# Interface substitutions in a minibinder against a pyridoxamine 5'-phosphate oxidase domain protein

The starting design is a 94-residue minibinder that rests mainly two helices and a loop against its target, a pyridoxamine 5'-phosphate oxidase N-terminal domain-containing protein from the Terrabacteria group. All structures and effects on binding described here are computed, not measured.

Target sequence: MAGQSPAIPAASEAGSVSVDPRAAELLSRTIIGQLGLIGLDGYPRVLPVWFEYRDGEVLIASQPNTYKGRALARNGNASLSVSTIERPYHIATVVGDATVERLPEPARIEFITAIAHRYLGDEGGSEYLVRWSKGGHPGDGELIRLRPRSVNFYLS

Starting design: SLKELFNKIYKFILKAFYLIFKKNIKDPELSKEKQMDLVSERLDRETQAQPLKLEIISDKLAAIEIDGKIVRIDLEKETVKEITKEELEEDKKN

Co-folded model of the target and the binder:
Amino acid sequence: MAGQSPAIPAASEAGSVSVDPRAAELLSRTIIGQLGLIGLDGYPRVLPVWFEYRDGEVLIASQPNTYKGRALARNGNASLSVSTIERPYHIATVVGDATVERLPEPARIEFITAIAHRYLGDEGGSEYLVRWSKGGHPGDGELIRLRPRSVNFYLS
Amino acid sequence: SLKELFNKIYKFILKAFYLIFKKNIKDPELSKEKQMDLVSERLDRETQAQPLKLEIISDKLAAIEIDGKIVRIDLEKETVKEITKEELEEDKKN
């Protein structure tokens, strides 16, 4: 029983940035994140992502060799924005450095299972996972890890 | 093996997306490589909140739904082709 090693370990410098507790709370909610990155043509992109905020980092599971993975491997300058839809708007913005790492199949299955149920609920998540296992699960994947340089909170 | 089959199908998924979205690429001067990057970006956007709507029919045949259209992936012939729902149901019977 090797329960001392997490499937997705934190980076060694994780959690060094001071974070407003209101931003941390918002990043821990189930909200679609808007991931900012520098595209392969040098122009900015914003892509909607499911994510988990864990140990001061943003974690995004990705299929291997996706556009976002290739773009971030070339240029890790990245951001994530989340906001609520009811007034007053609560907004958290992360700016930082992203890396793209191999995500072994067991950790990938665990991460995707948890995140699909979190974003889609029990029934929706189960339906997602049936389809995902039949059509989108080729073994290992990639983990995008965004390590914040700053985390800001806004009311609007 | 089943993982080997998925890897083979995955290589054709981008081709299937290109088949469906190539007419949306308006700049006739883009190289094929740059067109495929745009299609890859579209694939990435399409799959974040929804998995690929891929159905494995046999060890040689799969179908994927993209933008409401159905594409047959034929691993034996190494082709992708838009098909109808009726053709998909016939594929499943064989």

Binder helix 2 pairs Asp37, Glu41 and Asp44 with target Arg70, Arg45 and Lys68, respectively. The following loop lies across target Pro48 to Trp50 and the helix bearing Trp132, while binder helix 1 reaches target Pro64, Glu105 and Pro138. Each mutant is made from, and compared with, the current lead, initially the starting design.

## Helix 1 and the acidic face of helix 2

Changing binder tyrosine 10 to phenylalanine weakens predicted binding. This helix 1 tyrosine hydrogen-bonds to the backbone of target Pro64, and phenylalanine lacks the necessary hydroxyl. That loss may be responsible, although the mutant cannot be placed reliably.

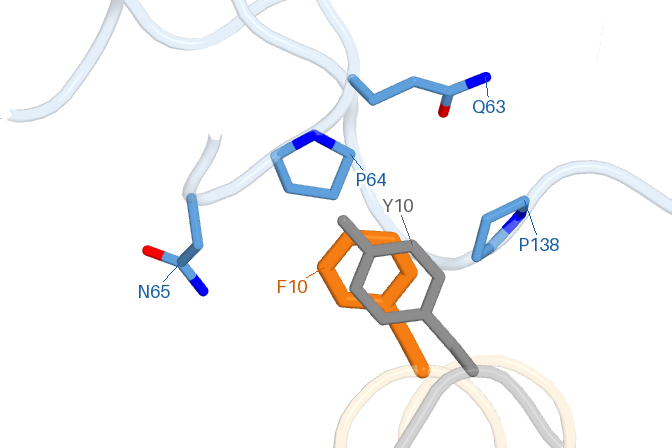
Binder tyrosine 10 to phenylalanine, with the old side chain in gray, the new one in orange and target Gln63, Pro64, Asn65 and Pro138 in blue. Dashes in these pictures mark polar contacts in a single prediction; only those that persist from model to model count as bonds in the text.

In helix 2, the glutamate 41 to aspartate mutant ranks worse. Glutamate forms a salt bridge with target Arg45 and lies against Tyr67. The mutant's pose is uncertain, but because aspartate keeps the charge, its shorter reach is the likely problem.

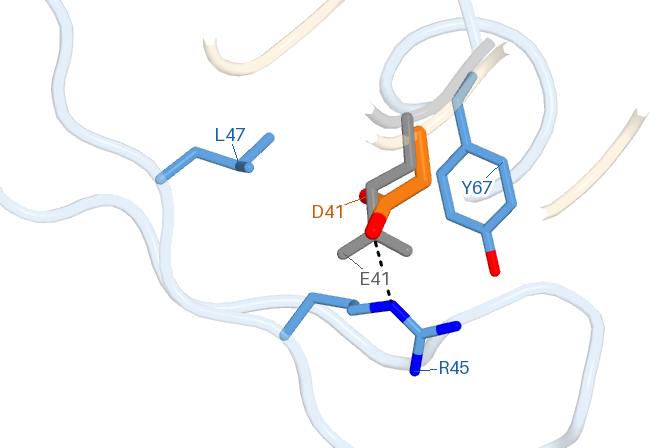
Glutamate 41 to aspartate, with target Arg45, Leu47 and Tyr67.

The substitution of aspartate 44 to methionine is predicted to destabilize the complex greatly. One turn along helix 2, this aspartate sits against target Thr66 and engages both the backbone and the charged side chain of Lys68. Neutral methionine cannot reproduce that pairing, and no dependable binding mode emerges.

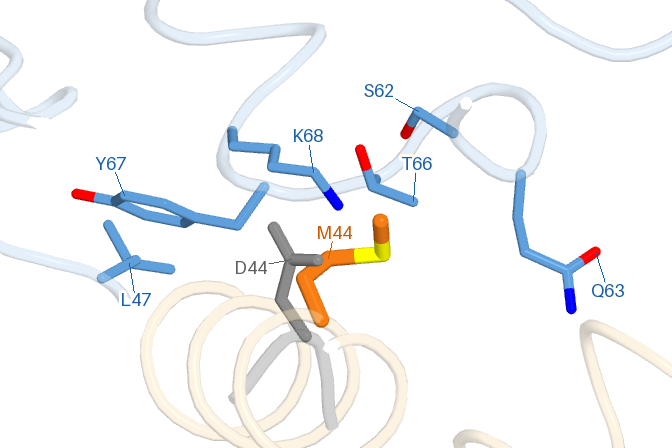
Aspartate 44 to methionine, overlaid on the earlier pose, with target Thr66, Tyr67 and Lys68.

With aspartate 44 changed to tryptophan, predicted affinity is much lower. The model does not settle on a pose, but a bulky ring presumably suits the polar site at target Lys68 poorly compared with a compact carboxylate.

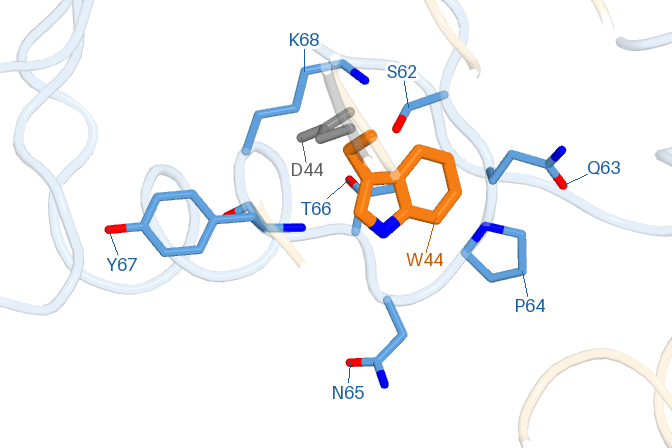
Aspartate 44 to tryptophan, overlaid on the earlier pose, with target Ser62 through Lys68.

Changing glutamate 41 to tyrosine makes the modelled interaction weaker. The substitution removes the charge that pairs with target Arg45, and the structure is too uncertain to show what the ring does instead.

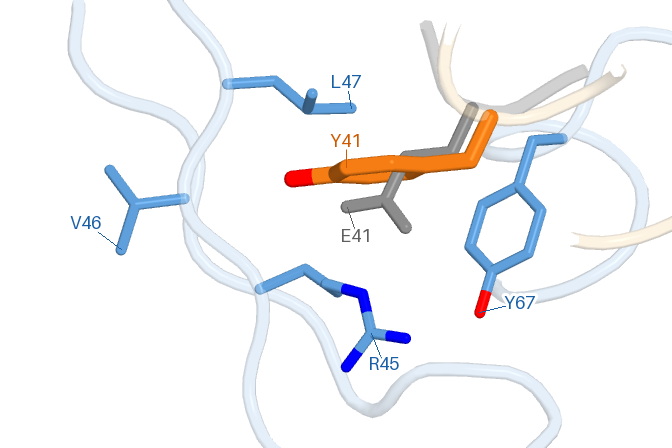
Glutamate 41 to tyrosine, with target Arg45, Val46, Leu47 and Tyr67.

The glutamate 41 to asparagine mutant ranks far worse. Its contacts cannot be assigned with confidence. Asparagine gives up both length and charge opposite target Arg45, which may explain why it fares worse than aspartate.

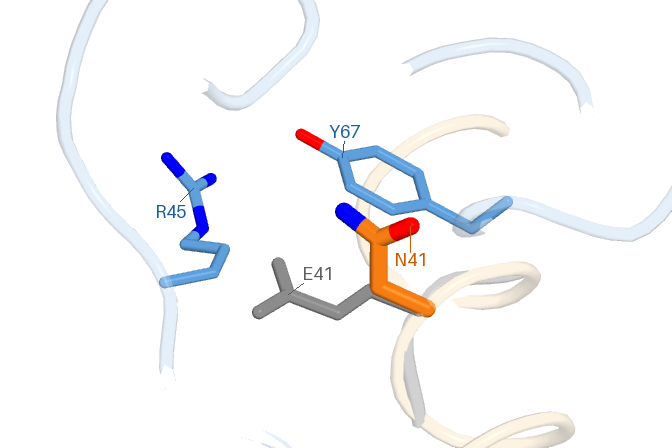
Glutamate 41 to asparagine, overlaid on the earlier pose, with target Arg45 and Tyr67.

## The loop and the adjoining end of helix 2

In the binder loop, changing glutamine 50 to isoleucine lowers predicted affinity. Glutamine only grazes target Tyr128 and the mutant has no reliable placement, so the contacts do not explain the result.

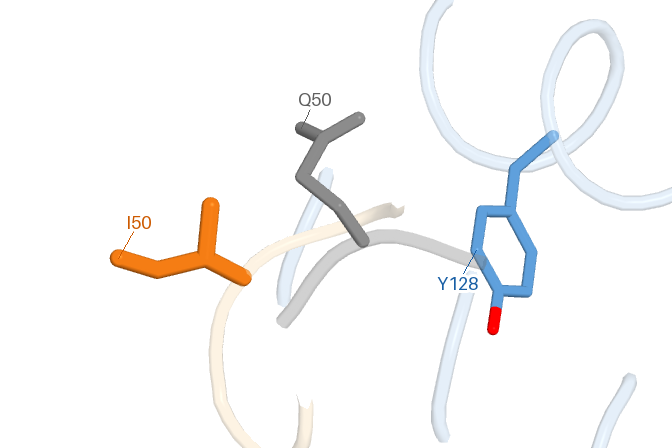
Glutamine 50 to isoleucine, with target Tyr128.

The substitution of alanine 49 to phenylalanine is predicted to stabilize the complex greatly, and this mutant becomes the current lead. From the loop, alanine reaches only target Trp50, whereas phenylalanine also meets Ile32, Pro48 and Val49. The ring probably buries a hydrophobic patch that a methyl group leaves mostly uncovered. Elsewhere, binder Gln48 gains a hydrogen bond to target Lys68, and binder Tyr10 loses its bond to target Pro64.

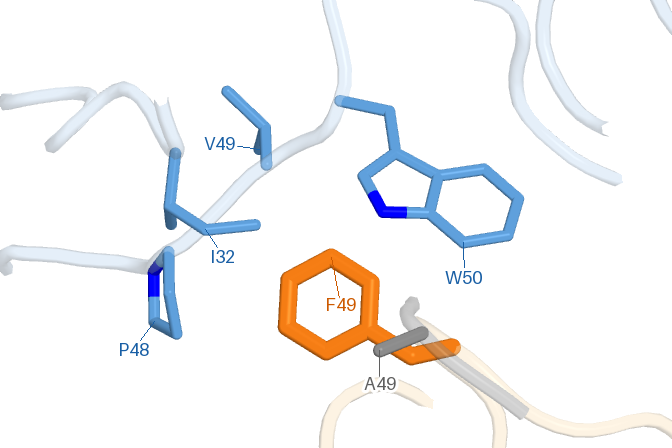
Alanine 49 to phenylalanine, with target Ile32, Pro48, Val49 and Trp50.

On this background, aspartate 44 to tryptophan ranks far worse. It removes the carboxylate that holds target Lys68 and again leaves the pose unresolved. Better loop packing apparently cannot replace this polar anchor.

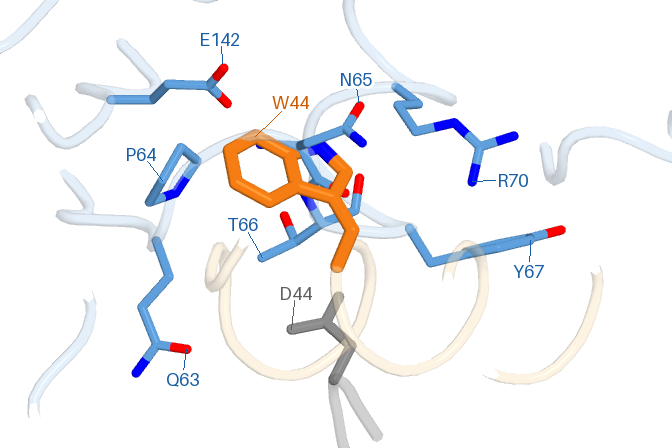
Aspartate 44 to tryptophan, overlaid on the earlier pose, with target Gln63 through Tyr67, Arg70 and Glu142.

Changing proline 51 to serine weakens predicted binding. This loop proline nestles against target Tyr128, Arg131 and Trp132. Serine keeps the latter two and hydrogen-bonds to the Trp132 backbone, but loses Tyr128. Proline's nonpolar ring, and perhaps its rigidity, seem to be worth more than the added bond.

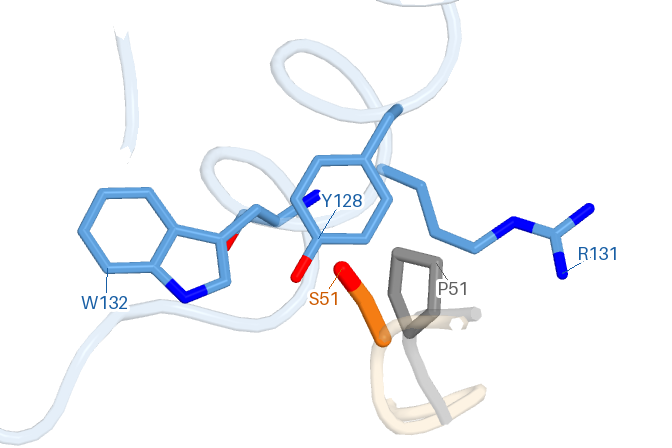
Proline 51 to serine, with target Tyr128, Arg131 and Trp132.

When binder arginine 45 is changed to histidine, the modelled interaction gets stronger, and the substitution is carried forward with Phe49. Both side chains reach from helix 2 to target Leu47, but arginine also lies close to the target's own Arg45. A mostly neutral histidine plausibly relieves that repulsion while preserving the packing. Binder Gln48 also gains a hydrogen bond to the backbone of target Pro48.

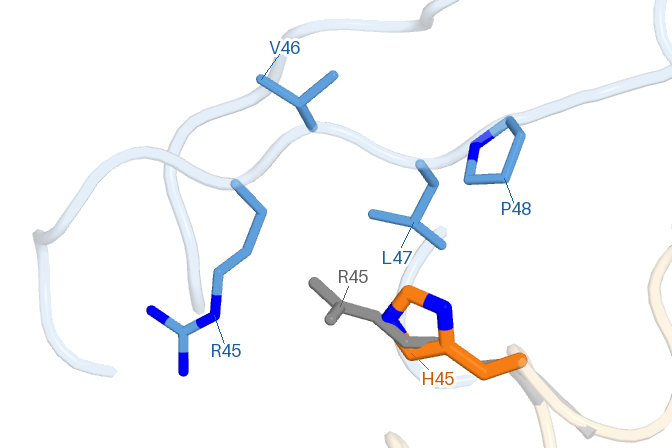
Binder arginine 45 to histidine, with target Arg45, Val46, Leu47 and Pro48.

## The amino terminus of helix 1

Changing lysine 3 to tyrosine leaves predicted affinity about the same, and the substitution is not kept. In the current lead, lysine makes only marginal contact with target Glu105. Tyrosine instead leans on target Pro138 and Gly139, while the bond from binder Gln48 to target Pro48 disappears. The extra packing brings no evident net benefit.

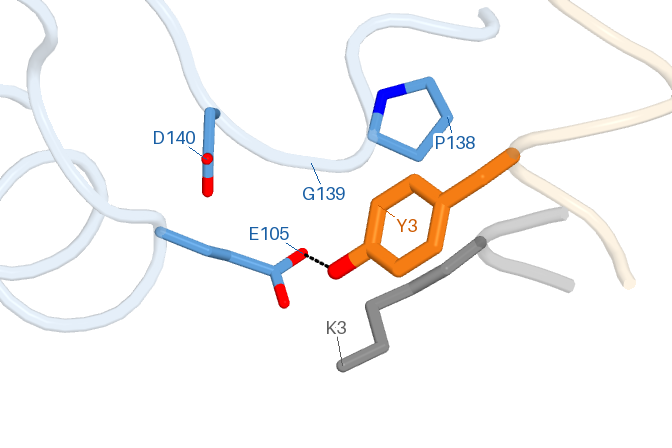
Lysine 3 to tyrosine, with target Glu105, Pro138, Gly139 and Asp140.

The leucine 2 to tyrosine mutant ranks better and becomes the current lead. Leucine has no consistent partner, whereas tyrosine rests on target Pro138 and hydrogen-bonds to the backbone of Ser133 and Lys134, probably fastening helix 1 to the end of a target helix. Binder Lys3 and Tyr10 now touch target Pro138 and His137, respectively, and binder Thr47 hydrogen-bonds to target Gln63. Binder Gln48 loses its bond to target Pro48, which therefore appears dispensable.

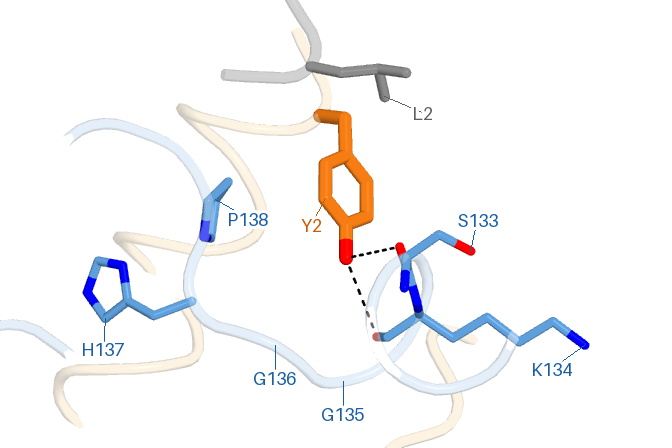
Leucine 2 to tyrosine, with target Ser133 through Pro138.

## Polar and aromatic positions across the interface

In helix 2, serine 40 to glutamate has little effect on predicted binding, so serine stays. A hydrogen bond to target Arg70 becomes a salt bridge, suggesting that either polar partner serves. Meanwhile, binder Tyr2 shifts a backbone hydrogen bond from target Ser133 to Gly136 and settles against Lys134.

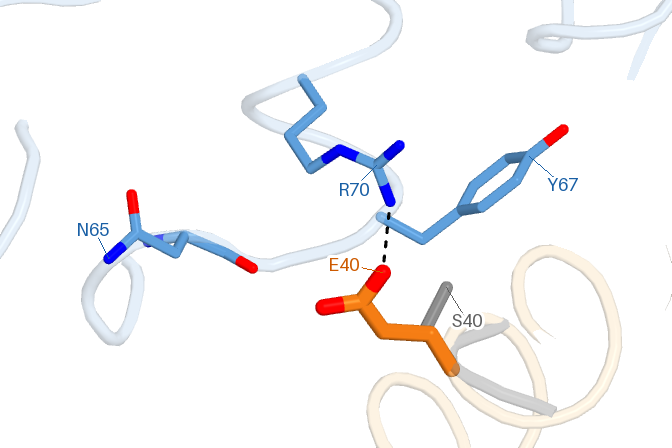
Serine 40 to glutamate, with target Asn65, Tyr67 and Arg70.

Changing phenylalanine 49 to serine is predicted to destabilize the complex severely. Like alanine, serine reaches only target Trp50, giving up Ile32, Pro48 and Val49. Hydrogen bonds from binder Thr47 to target Gln63 and from binder Gln48 to target Lys68 also vanish, and new contacts elsewhere do not compensate. This supports the inference that the patch favors a large hydrophobic side chain.

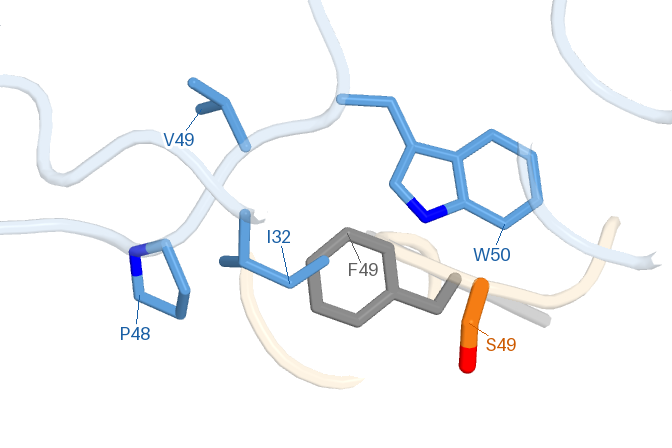
Phenylalanine 49 to serine, with target Ile32, Pro48, Val49 and Trp50.

Made in the current lead, the glutamate 41 to tyrosine substitution lowers predicted affinity. Tyrosine still lies against target Arg45 and Tyr67, adds Leu47 and hydrogen-bonds to the Val46 backbone, but forms no salt bridge. Other contacts rearrange, with binder Tyr2 and Tyr10 leaving target Pro138 and His137. As the other mutants here suggest, a well-placed charge seems to matter more than added surface.

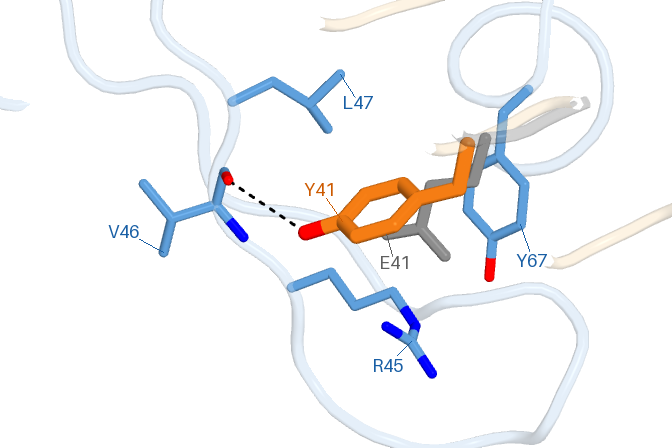
Glutamate 41 to tyrosine, beside target Arg45, Val46, Leu47 and Tyr67.

With tyrosine 2 changed to lysine, the modelled interaction gets weaker. Lysine retains contact with target Pro138 but not the hydrogen bonds to Ser133 and Lys134. The bond from binder Thr47 to target Gln63 is also lost, as is a backbone bond between binder Leu52 and target Gly135. Touching Pro138 alone thus seems insufficient to match tyrosine.

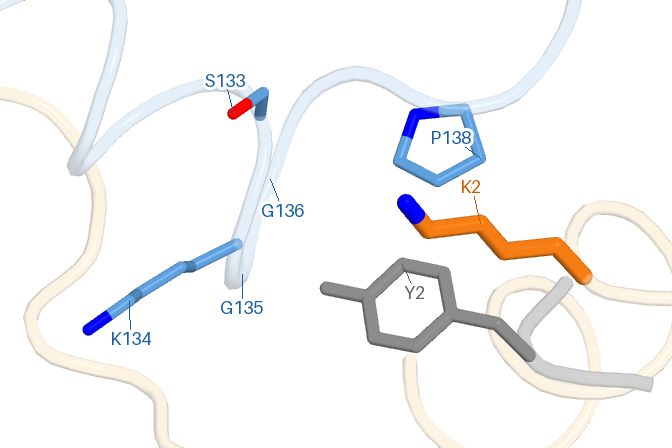
Tyrosine 2 to lysine, with target Ser133 through Gly136 and Pro138.

## The interface as a whole

The best design in the series combines leucine 2 to tyrosine, arginine 45 to histidine and alanine 49 to phenylalanine. It ranks far better than the starting design, and its interface is predicted with confidence.

Final design: SYKELFNKIYKFILKAFYLIFKKNIKDPELSKEKQMDLVSERLDHETQFQPLKLEIISDKLAAIEIDGKIVRIDLEKETVKEITKEELEEDKKN

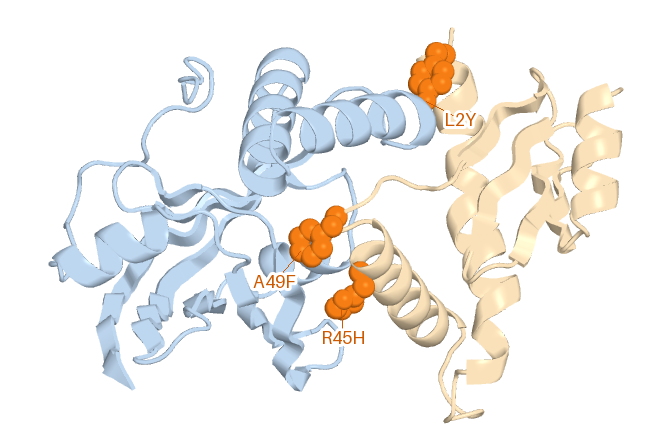
The final complex, with the target in pale blue, the binder in pale orange and the side chains that differ from the start as orange spheres.

The predictions favor a binder that combines hydrophobic packing with precisely placed acids. In the loop, they favor a large aromatic residue at position 49 for the patch around target Ile32 and Trp50, and proline at 51 against target Tyr128 and Trp132. On helix 2, they favor glutamate at 41 for target Arg45, aspartate at 44 for target Lys68 and a mostly neutral histidine at 45. On helix 1, tyrosine at 2 supplies both packing and hydrogen bonds to the target backbone, and tyrosine is preferred to phenylalanine at 10, at least in the starting design. Binder positions 3 and 40 tolerate the alternatives tried.

The predictions disfavor shortening the acid at binder position 41, replacing the acids at 41 or 44 with neutral residues, placing a positive charge beside target Arg45 and leaving a small side chain at binder position 49. Lysine at 2, isoleucine at 50 and serine at 51 are also predicted to weaken binding.